Scientist: The target is an archaeal protein containing an RNA polymerase sigma factor 70 region 4 type 2 domain: MQERAKPVSSPFYIEESNFFEYNINQVVLLPIDVFNNDSLSSLETVTKYMKEELNYRFRDIALLLNRSQKTVWDAYNDSRKKMDSRFSLDKDIRFLIPSIVFRDRSVSFLEALTEYLKDNLNLRYCQIASLLNRDPRTIWTVYHRAKNKRKNGIS

The starting design is a 90-residue minibinder: QSPAELIRKLARLAQKAPRSGGDLEAAIEALEEAQDRLFEYHERLRARKRAAGEEEREEIRREAREVAEFQNRLALIVFLLKQLRRRRQQ

Computed backbone of the complex, before any changes:
């Protein structure tokens, strides 16, 4: 299925020539179906999936998501309190979310997820709302908040 | 010949980061156009699936899965190119 991601500790400086190799090697693909859950935050969802379905160590999850081990551990423990069962996954995979979408700490996990679904997968707000089990107006708000946080970006 | 071969070609191009801002913008625009064409193709497959008999429908499902896998990989490549663009403008 997917190759195991190989997180690199201490990525203090990344040469531009290695940019794609560095990022590609840190990608875990997440099926959209796990996010159709209104009891877990997106961070809790990603952490639970990577731990329970892919069996990554907490240290590796932290490196892959650019978060502290404490953040990951707390998110996992909270996910267990909220959802004791394993994810129920559809055999037909429609959309895969690359884990690197969540590495930017300037936006929330839901904001990064929504932005990816809208801008990179070309989905409409109603489609995103259905996939994430959320109100379409919430999706609209989250998307525009993400865009505002990236400010005018680059031109 | 296949979506897999195209993905490998695109991955090799992505590993050779475009050298100028013009080359990077052109690559992003070209790949986004490819995404639009692929999205339209996938929508046509879905329409054909709805109209198809049982036997043809299974073949269309298989093709749609391959297209979806390609769409997901293409989206990742475009995402990384946009990240590179942002980094260069820092």
């Amino acid at each position: 299925m997917q190759e195991r991601a190989k997180p690199v500790s201490s990525p203090f400086y990344i040469e531009e020539s290695n940019f794609f190799e560095y990022n590609i090697n840190q990608v875990v693909l997440l099926p959209i179906d796990v996010f159709n859950n209104d009891s877990l935050s997106s961070l809790e969802t990603v952490t639970k999936y990577m731990k329970e379905e892919l069996n990554y160590r907490f240290r590796d999850i932290a490196l892959l998501l650019n978060r502290s081990q404490k953040t990951v551990w707390d998110a996992y423990n909270d996910s267990r309190k909220k959802m004791d069962s394993r994810f129920s996954l559809d055999k037909d995979i429609r959309f895969l979310i690359p884990s690197i979408v969540f590495r930017d700490r300037s936006v929330s996990f839901l904001e990064a997820l929504t932005e990816y679904l809208k801008d990179n997968l070309n989905l409409r707000y109603c489609q995103i709302a259905s996939l994430l089990n959320r109100d379409p107006r919430t999706i609209w708000t989250v998307y525009h908040r993400a865009k505002n946080k990236r400010k005018n970006g680059i031109s | 010949q296949s979506p897999a071969e195209l993905i490998r070609k695109l991955a090799r191009l992505a590993q050779k980061a475009p050298r100028s801002g013009g080359d990077l913008e052109a690559a992003i625009e070209a790949l986004e156009e490819a995404q639009d064409r692929l999205f339209e193709y996938h929508e046509r497959l879905r329409a054909r699936k709805r109209a198809a008999g049982e036997e043809e429908r299974e073949e269309i499902r298989r093709e749609a899965r391959e297209v979806a896998e390609f769409q997901n990989r293409l989206a990742l490549i475009v995402f990384l190119l946009k990240q590179l663009r942002r980094r260069r403008q820092q």

Where do they meet?

Colleague: Mostly along the binder's third helix. It lies across a hydrophobic target surface including Phe19, Phe20, Ile24, Pro98, Ile100 and Tyr116, and reaches the stretch from Asp92 to Leu96. All the structures and binding changes here are computed, not measured.

Scientist: The first trial is A75D. Binder Ala75 grazes target Tyr116, Asn120 and Leu121. Is the predicted effect on affinity enhancing, neutral or detrimental?

Colleague: Strongly detrimental. Asp75 packs against Leu121, and binder Asn72 loses its contacts with target Arg94 and Phe95. Burying a charge beside a leucine probably costs more than the new polar contacts elsewhere repay.

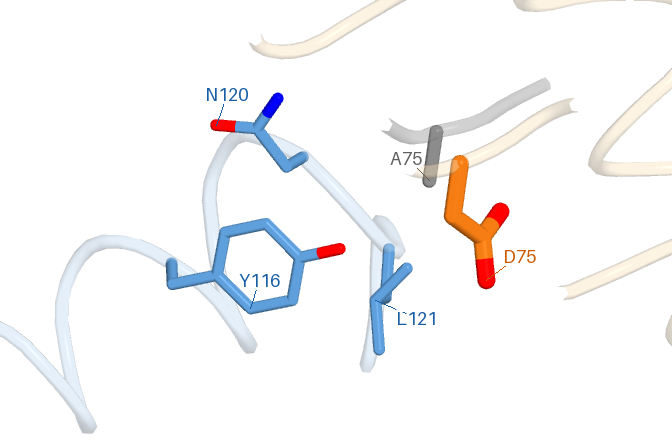
A75D beside target Tyr116, Asn120 and Leu121, with the old side chain gray, the new one orange and target residues blue. Dashes in these pictures mark polar contacts in a single prediction; the text follows the consensus of the predictions, so the two can differ.

Scientist: Binder Phe79 packs against target Ile100, Val101, Tyr116 and Asn120. Does F79Y sacrifice binding strength?

Colleague: No, predicted strength improves, and this becomes the parent, the best design so far. Tyr79 keeps the same neighbors. Its hydroxyl may suit the pocket's polar edge, though no new hydrogen bond appears there.

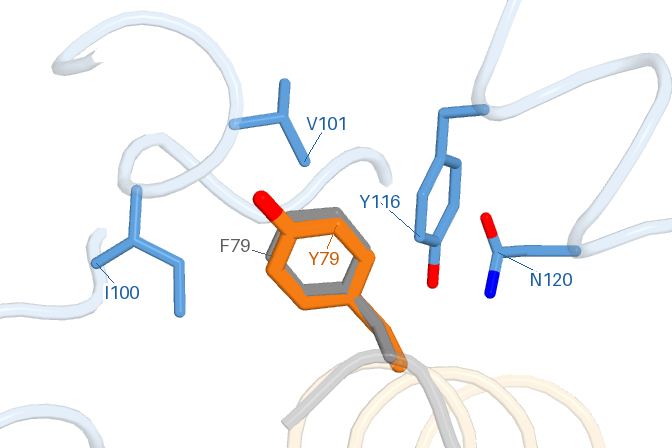
F79Y among target Ile100, Val101, Tyr116 and Asn120.

Scientist: In the binder, Glu56 has no steady target contact, while Leu76 rests on target Ile24, Val27 and Pro98. Might E56R/L76F bind more poorly?

Colleague: Yes, much poorer binding is expected. Arg56 stays out of contact and Phe76 keeps those partners, but binder Leu80 loses target Phe19, Ile24 and Ile100. The larger ring may displace its neighbor, though this pair cannot establish that.

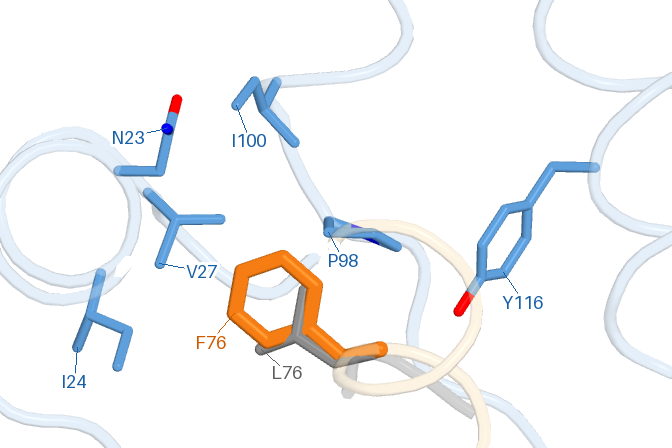
L76F near target Ile24, Val27 and Pro98.

Scientist: Binder Leu84 packs against target Glu16 and Phe19. Is L84V predicted to strengthen or weaken binding?

Colleague: To weaken it greatly. Val84 touches the same residues, so the contacts don't explain the loss. Valine's shorter reach and poorer fit in helices might.

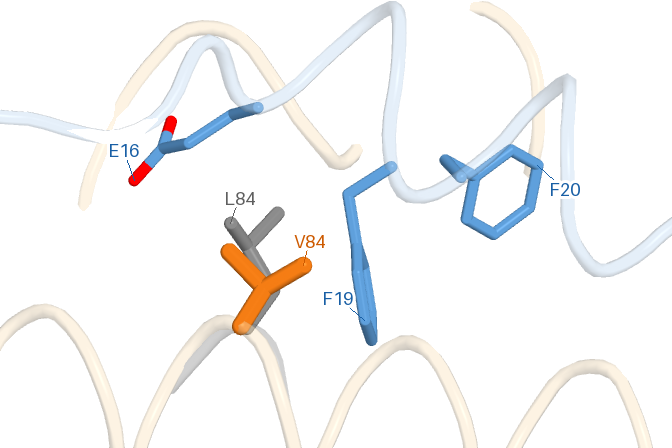
L84V beside target Glu16, Phe19 and Phe20.

Scientist: Binder Arg86 sits near the like-charged target Arg150, and binder Gln90 brushes target Ile154 and Ser155. How would you classify R86K/Q90F?

Colleague: Neutral in the prediction, so the parent stays. Lys86 keeps the positive charge near Arg150. Phe90 packs against Ile154, but a contact from the binder's very tip may be too mobile to matter.

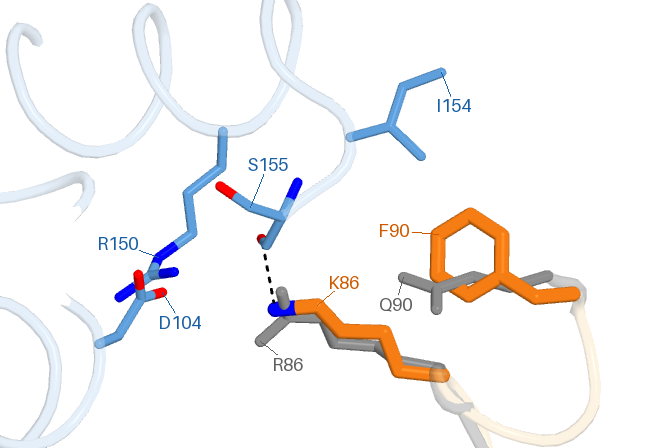
R86K/Q90F near target Arg150, Ile154 and Ser155.

Scientist: Binder Ala68 lightly touches target Ile93 and Arg94. Does A68S cost any strength?

Colleague: No, predicted strength is preserved, with no gain to carry forward. Ser68 just grazes Arg94, so either small residue seems to fit.

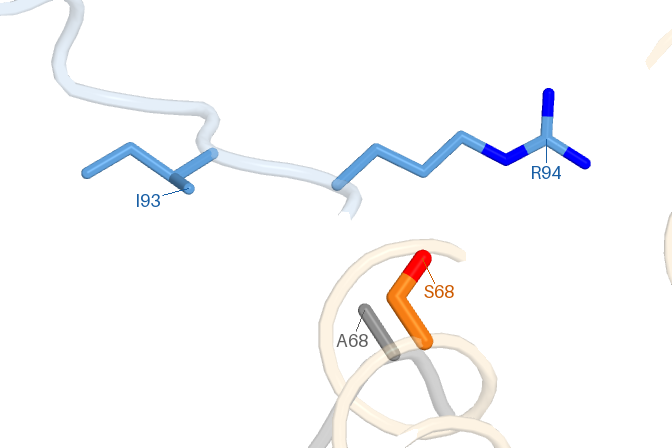
A68S beside target Ile93 and Arg94.

Scientist: Now A75S/L84R, replacing the alanine near target Tyr116, Asn120 and Leu121 and the leucine on target Glu16 and Phe19. Should we expect poorer binding?

Colleague: Yes, far poorer. Ser75 hydrogen-bonds to Tyr116 and the Asn120 backbone, but Arg84 gives up the leucine's packing and only skims target Phe20. The binder shifts, and its Leu80 loses target Asn23 and Ile24. Lost packing plausibly outweighs the new bonds, though the mutations aren't separated.

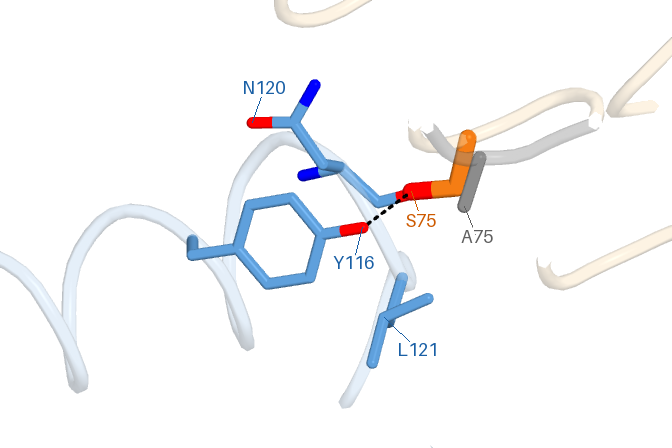
A75S beside target Tyr116, Asn120 and Leu121.

Scientist: On the binder's second helix, Glu32 has no steady contact and His42 packs against target Arg94. Is E32H/H42Y predicted to strengthen or weaken binding?

Colleague: To strengthen it, and both mutations join F79Y in the parent. His32 brushes target Asp119, and Tyr42 packs against Arg94. Binder Gln71 gains a hydrogen bond to Arg94, binder Lys82 gains one to the Asp119 backbone, and binder Ala75 settles onto target Leu121. A broader ring against arginine could help, as could removing an acid near Asp119, but neither mutation can be credited alone.

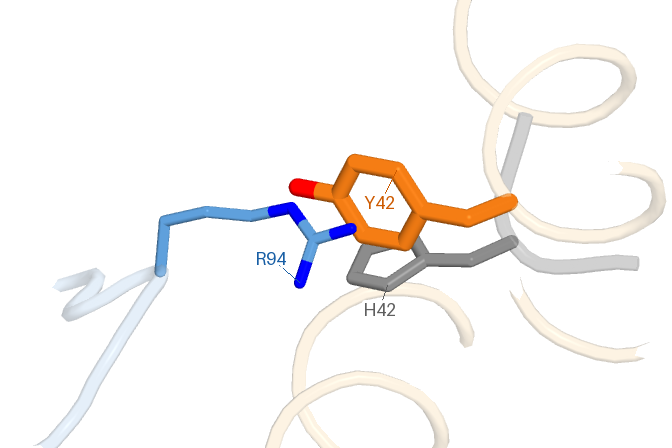
H42Y beside target Arg94.

Scientist: Q71E/A75G changes that glutamine bonded to Arg94 and that alanine on Leu121. Enhancing, neutral or detrimental?

Colleague: Neutral by prediction, leaving the parent as it is. Glu71 forms a salt bridge with Arg94, as does binder Glu43, while Gly75 makes only faint contact. Position 75 seems to tolerate losing a methyl group, at least in this pairing.

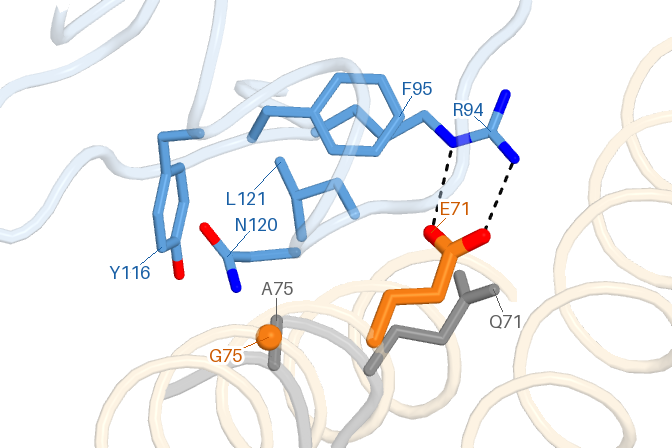
Q71E/A75G near target Arg94, Tyr116, Asn120 and Leu121.

Scientist: Binder Arg73 makes no lasting target contact. Does R73Q sacrifice strength?

Colleague: No, computed strength holds, and the parent is unchanged. Gln73 makes no lasting contact either, which probably explains the indifference.

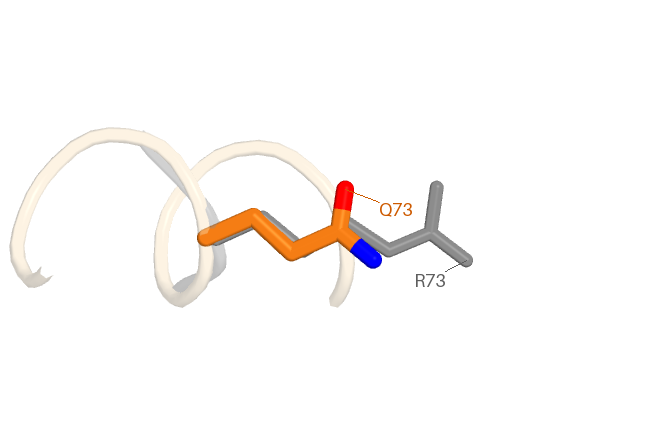
R73Q, with no target residue close enough to be drawn.

Scientist: Binder Asn72 hydrogen-bonds to the backbone of target Arg94 and Leu96, and packs against Phe95 and Leu96. Might N72L bind more poorly?

Colleague: Yes, a large loss is expected. Leu72 touches target Leu29 instead, the binder moves, and the salt bridge from binder Arg65 to target Asp92 disappears. Leucine's side chain cannot hydrogen-bond, so the amide likely anchors this end of the helix.

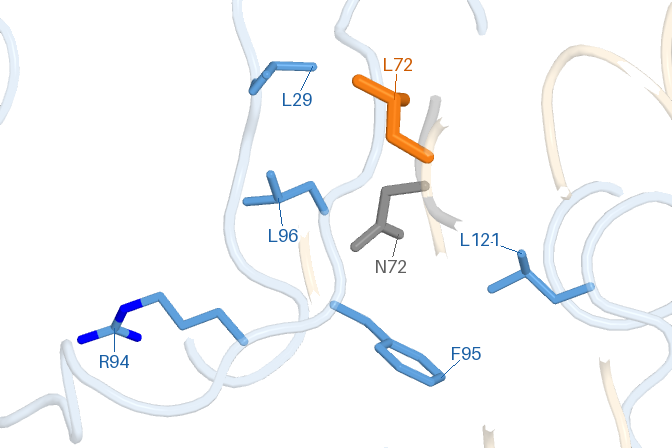
N72L near target Leu29, Arg94, Phe95 and Leu96.

Scientist: Binder Leu76 now packs against target Val27 and Pro98, with a backbone hydrogen bond to Tyr116. Binder Leu80 contacts target Phe19, Phe20, Asn23 and Ile24. Does L76F/L80K strengthen or weaken binding?

Colleague: It is predicted to weaken it sharply. The binder shifts, Phe76 lies on Ile24 and Pro98, and Lys80 holds no steady contact. A charge probably suits that greasy patch badly, though either mutation could contribute.

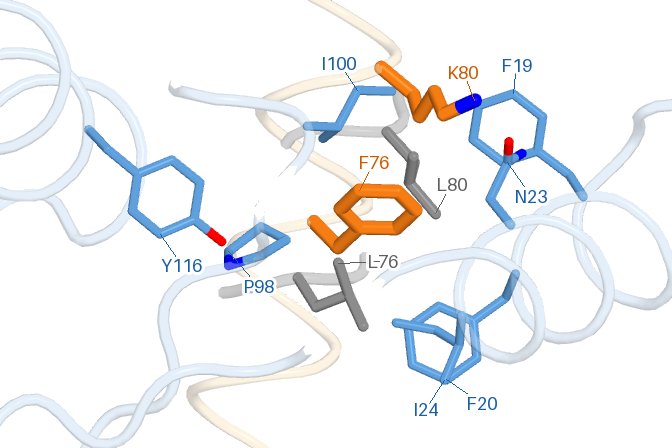
L76F/L80K near target Phe19, Phe20, Ile24 and Pro98.

Scientist: How would you classify L80K alone, replacing the leucine on that same patch?

Colleague: Strongly detrimental in the prediction. No reliable bound arrangement emerges, so the lysine's contacts are unknown. This mutation suffices for a large loss, presumably because the patch needs a nonpolar partner.

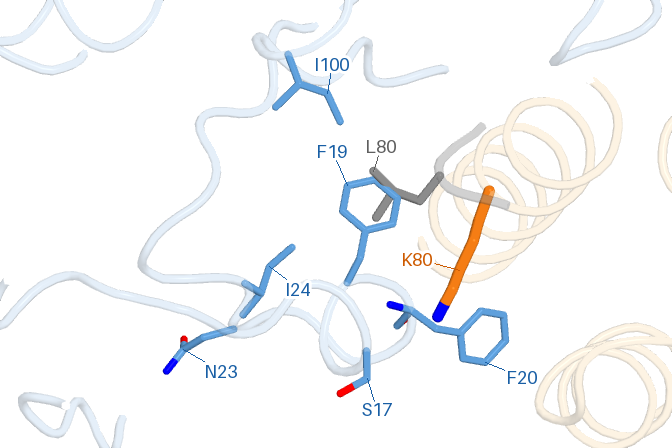
L80K near target Phe19, Phe20, Asn23 and Ile24.

Scientist: Does Q71I, at the glutamine that hydrogen-bonds to target Arg94, sacrifice strength?

Colleague: Yes, predicted strength falls, though less steeply. Ile71 loses that bond and just skims target Leu121. The position appears to need a polar partner for the arginine.

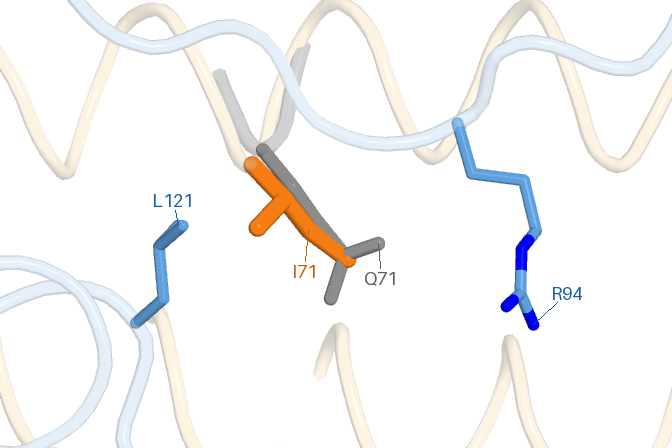
Q71I between target Arg94 and Leu121.

Scientist: Q71E/L76F replaces that glutamine and the leucine on target Val27 and Pro98. Might it bind more poorly?

Colleague: Yes, poorer binding is expected. Glu71 forms a salt bridge with Arg94, and Phe76 adds target Asn23, Ile24 and Ile100 to its contacts, but binder Leu84 loses target Phe19. The ring may again be disturbing packing farther along the helix.

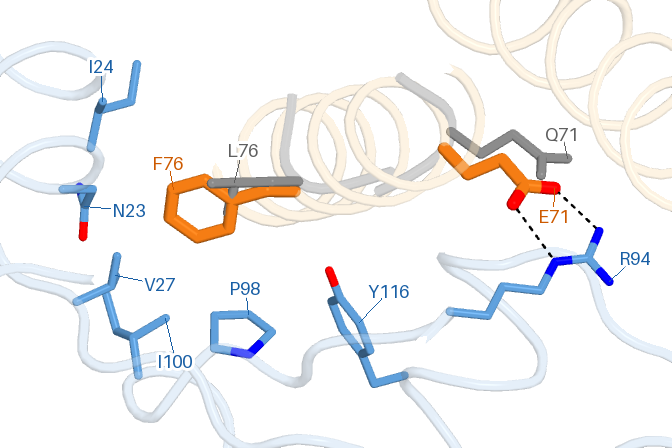
Q71E/L76F near target Ile24, Val27, Arg94 and Pro98.

Scientist: And Q71E alone, starting from the glutamine's hydrogen bond to Arg94? Is binding strengthened or weakened?

Colleague: Neither; predicted binding stays about the same, and the parent stands. Glu71 and binder Glu43 form salt bridges with Arg94, but binder Arg46 also comes close to it, perhaps offsetting the gain. This points to L76F as the cause of the previous loss, despite its extra contacts.

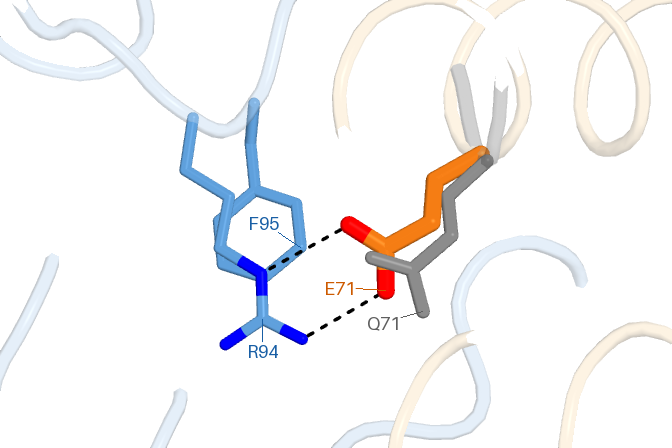
Q71E beside target Arg94 and Phe95.

Scientist: Which design is best overall?

Colleague: The one carrying E32H/H42Y/F79Y, with a confidently modelled interface and far better predicted binding than the start: QSPAELIRKLARLAQKAPRSGGDLEAAIEALHEAQDRLFEYYERLRARKRAAGEEEREEIRREAREVAEFQNRLALIVYLLKQLRRRRQQ

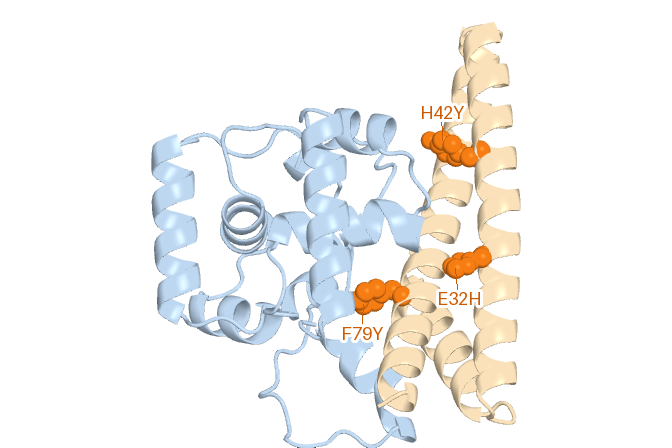
The whole final complex, with the target pale blue, the binder pale orange and side chains that differ from the start as orange spheres.

Scientist: So what does this target want from a binder?

Colleague: The predictions favor a helix with leucines at 76, 80 and 84, covering the target surface from Pro98 and Val27 to Phe19 and Phe20. They prefer tyrosine at 79, against target Ile100, Val101 and Tyr116. They also favor asparagine at 72 to bond with the target backbone, a small uncharged residue at 75, and glutamine or glutamate at 71 facing target Arg94. On the second helix, His32 and Tyr42 are favored as a pair.

The changes tried at 68, 73, 86 and 90 make little predicted difference. The ones to avoid are aspartate at 75, lysine at 80, valine at 84, phenylalanine at 76, and nonpolar replacements at 71 or 72. In these models, extra contacts are no guarantee of tighter binding, especially when they disturb the leucines' packing.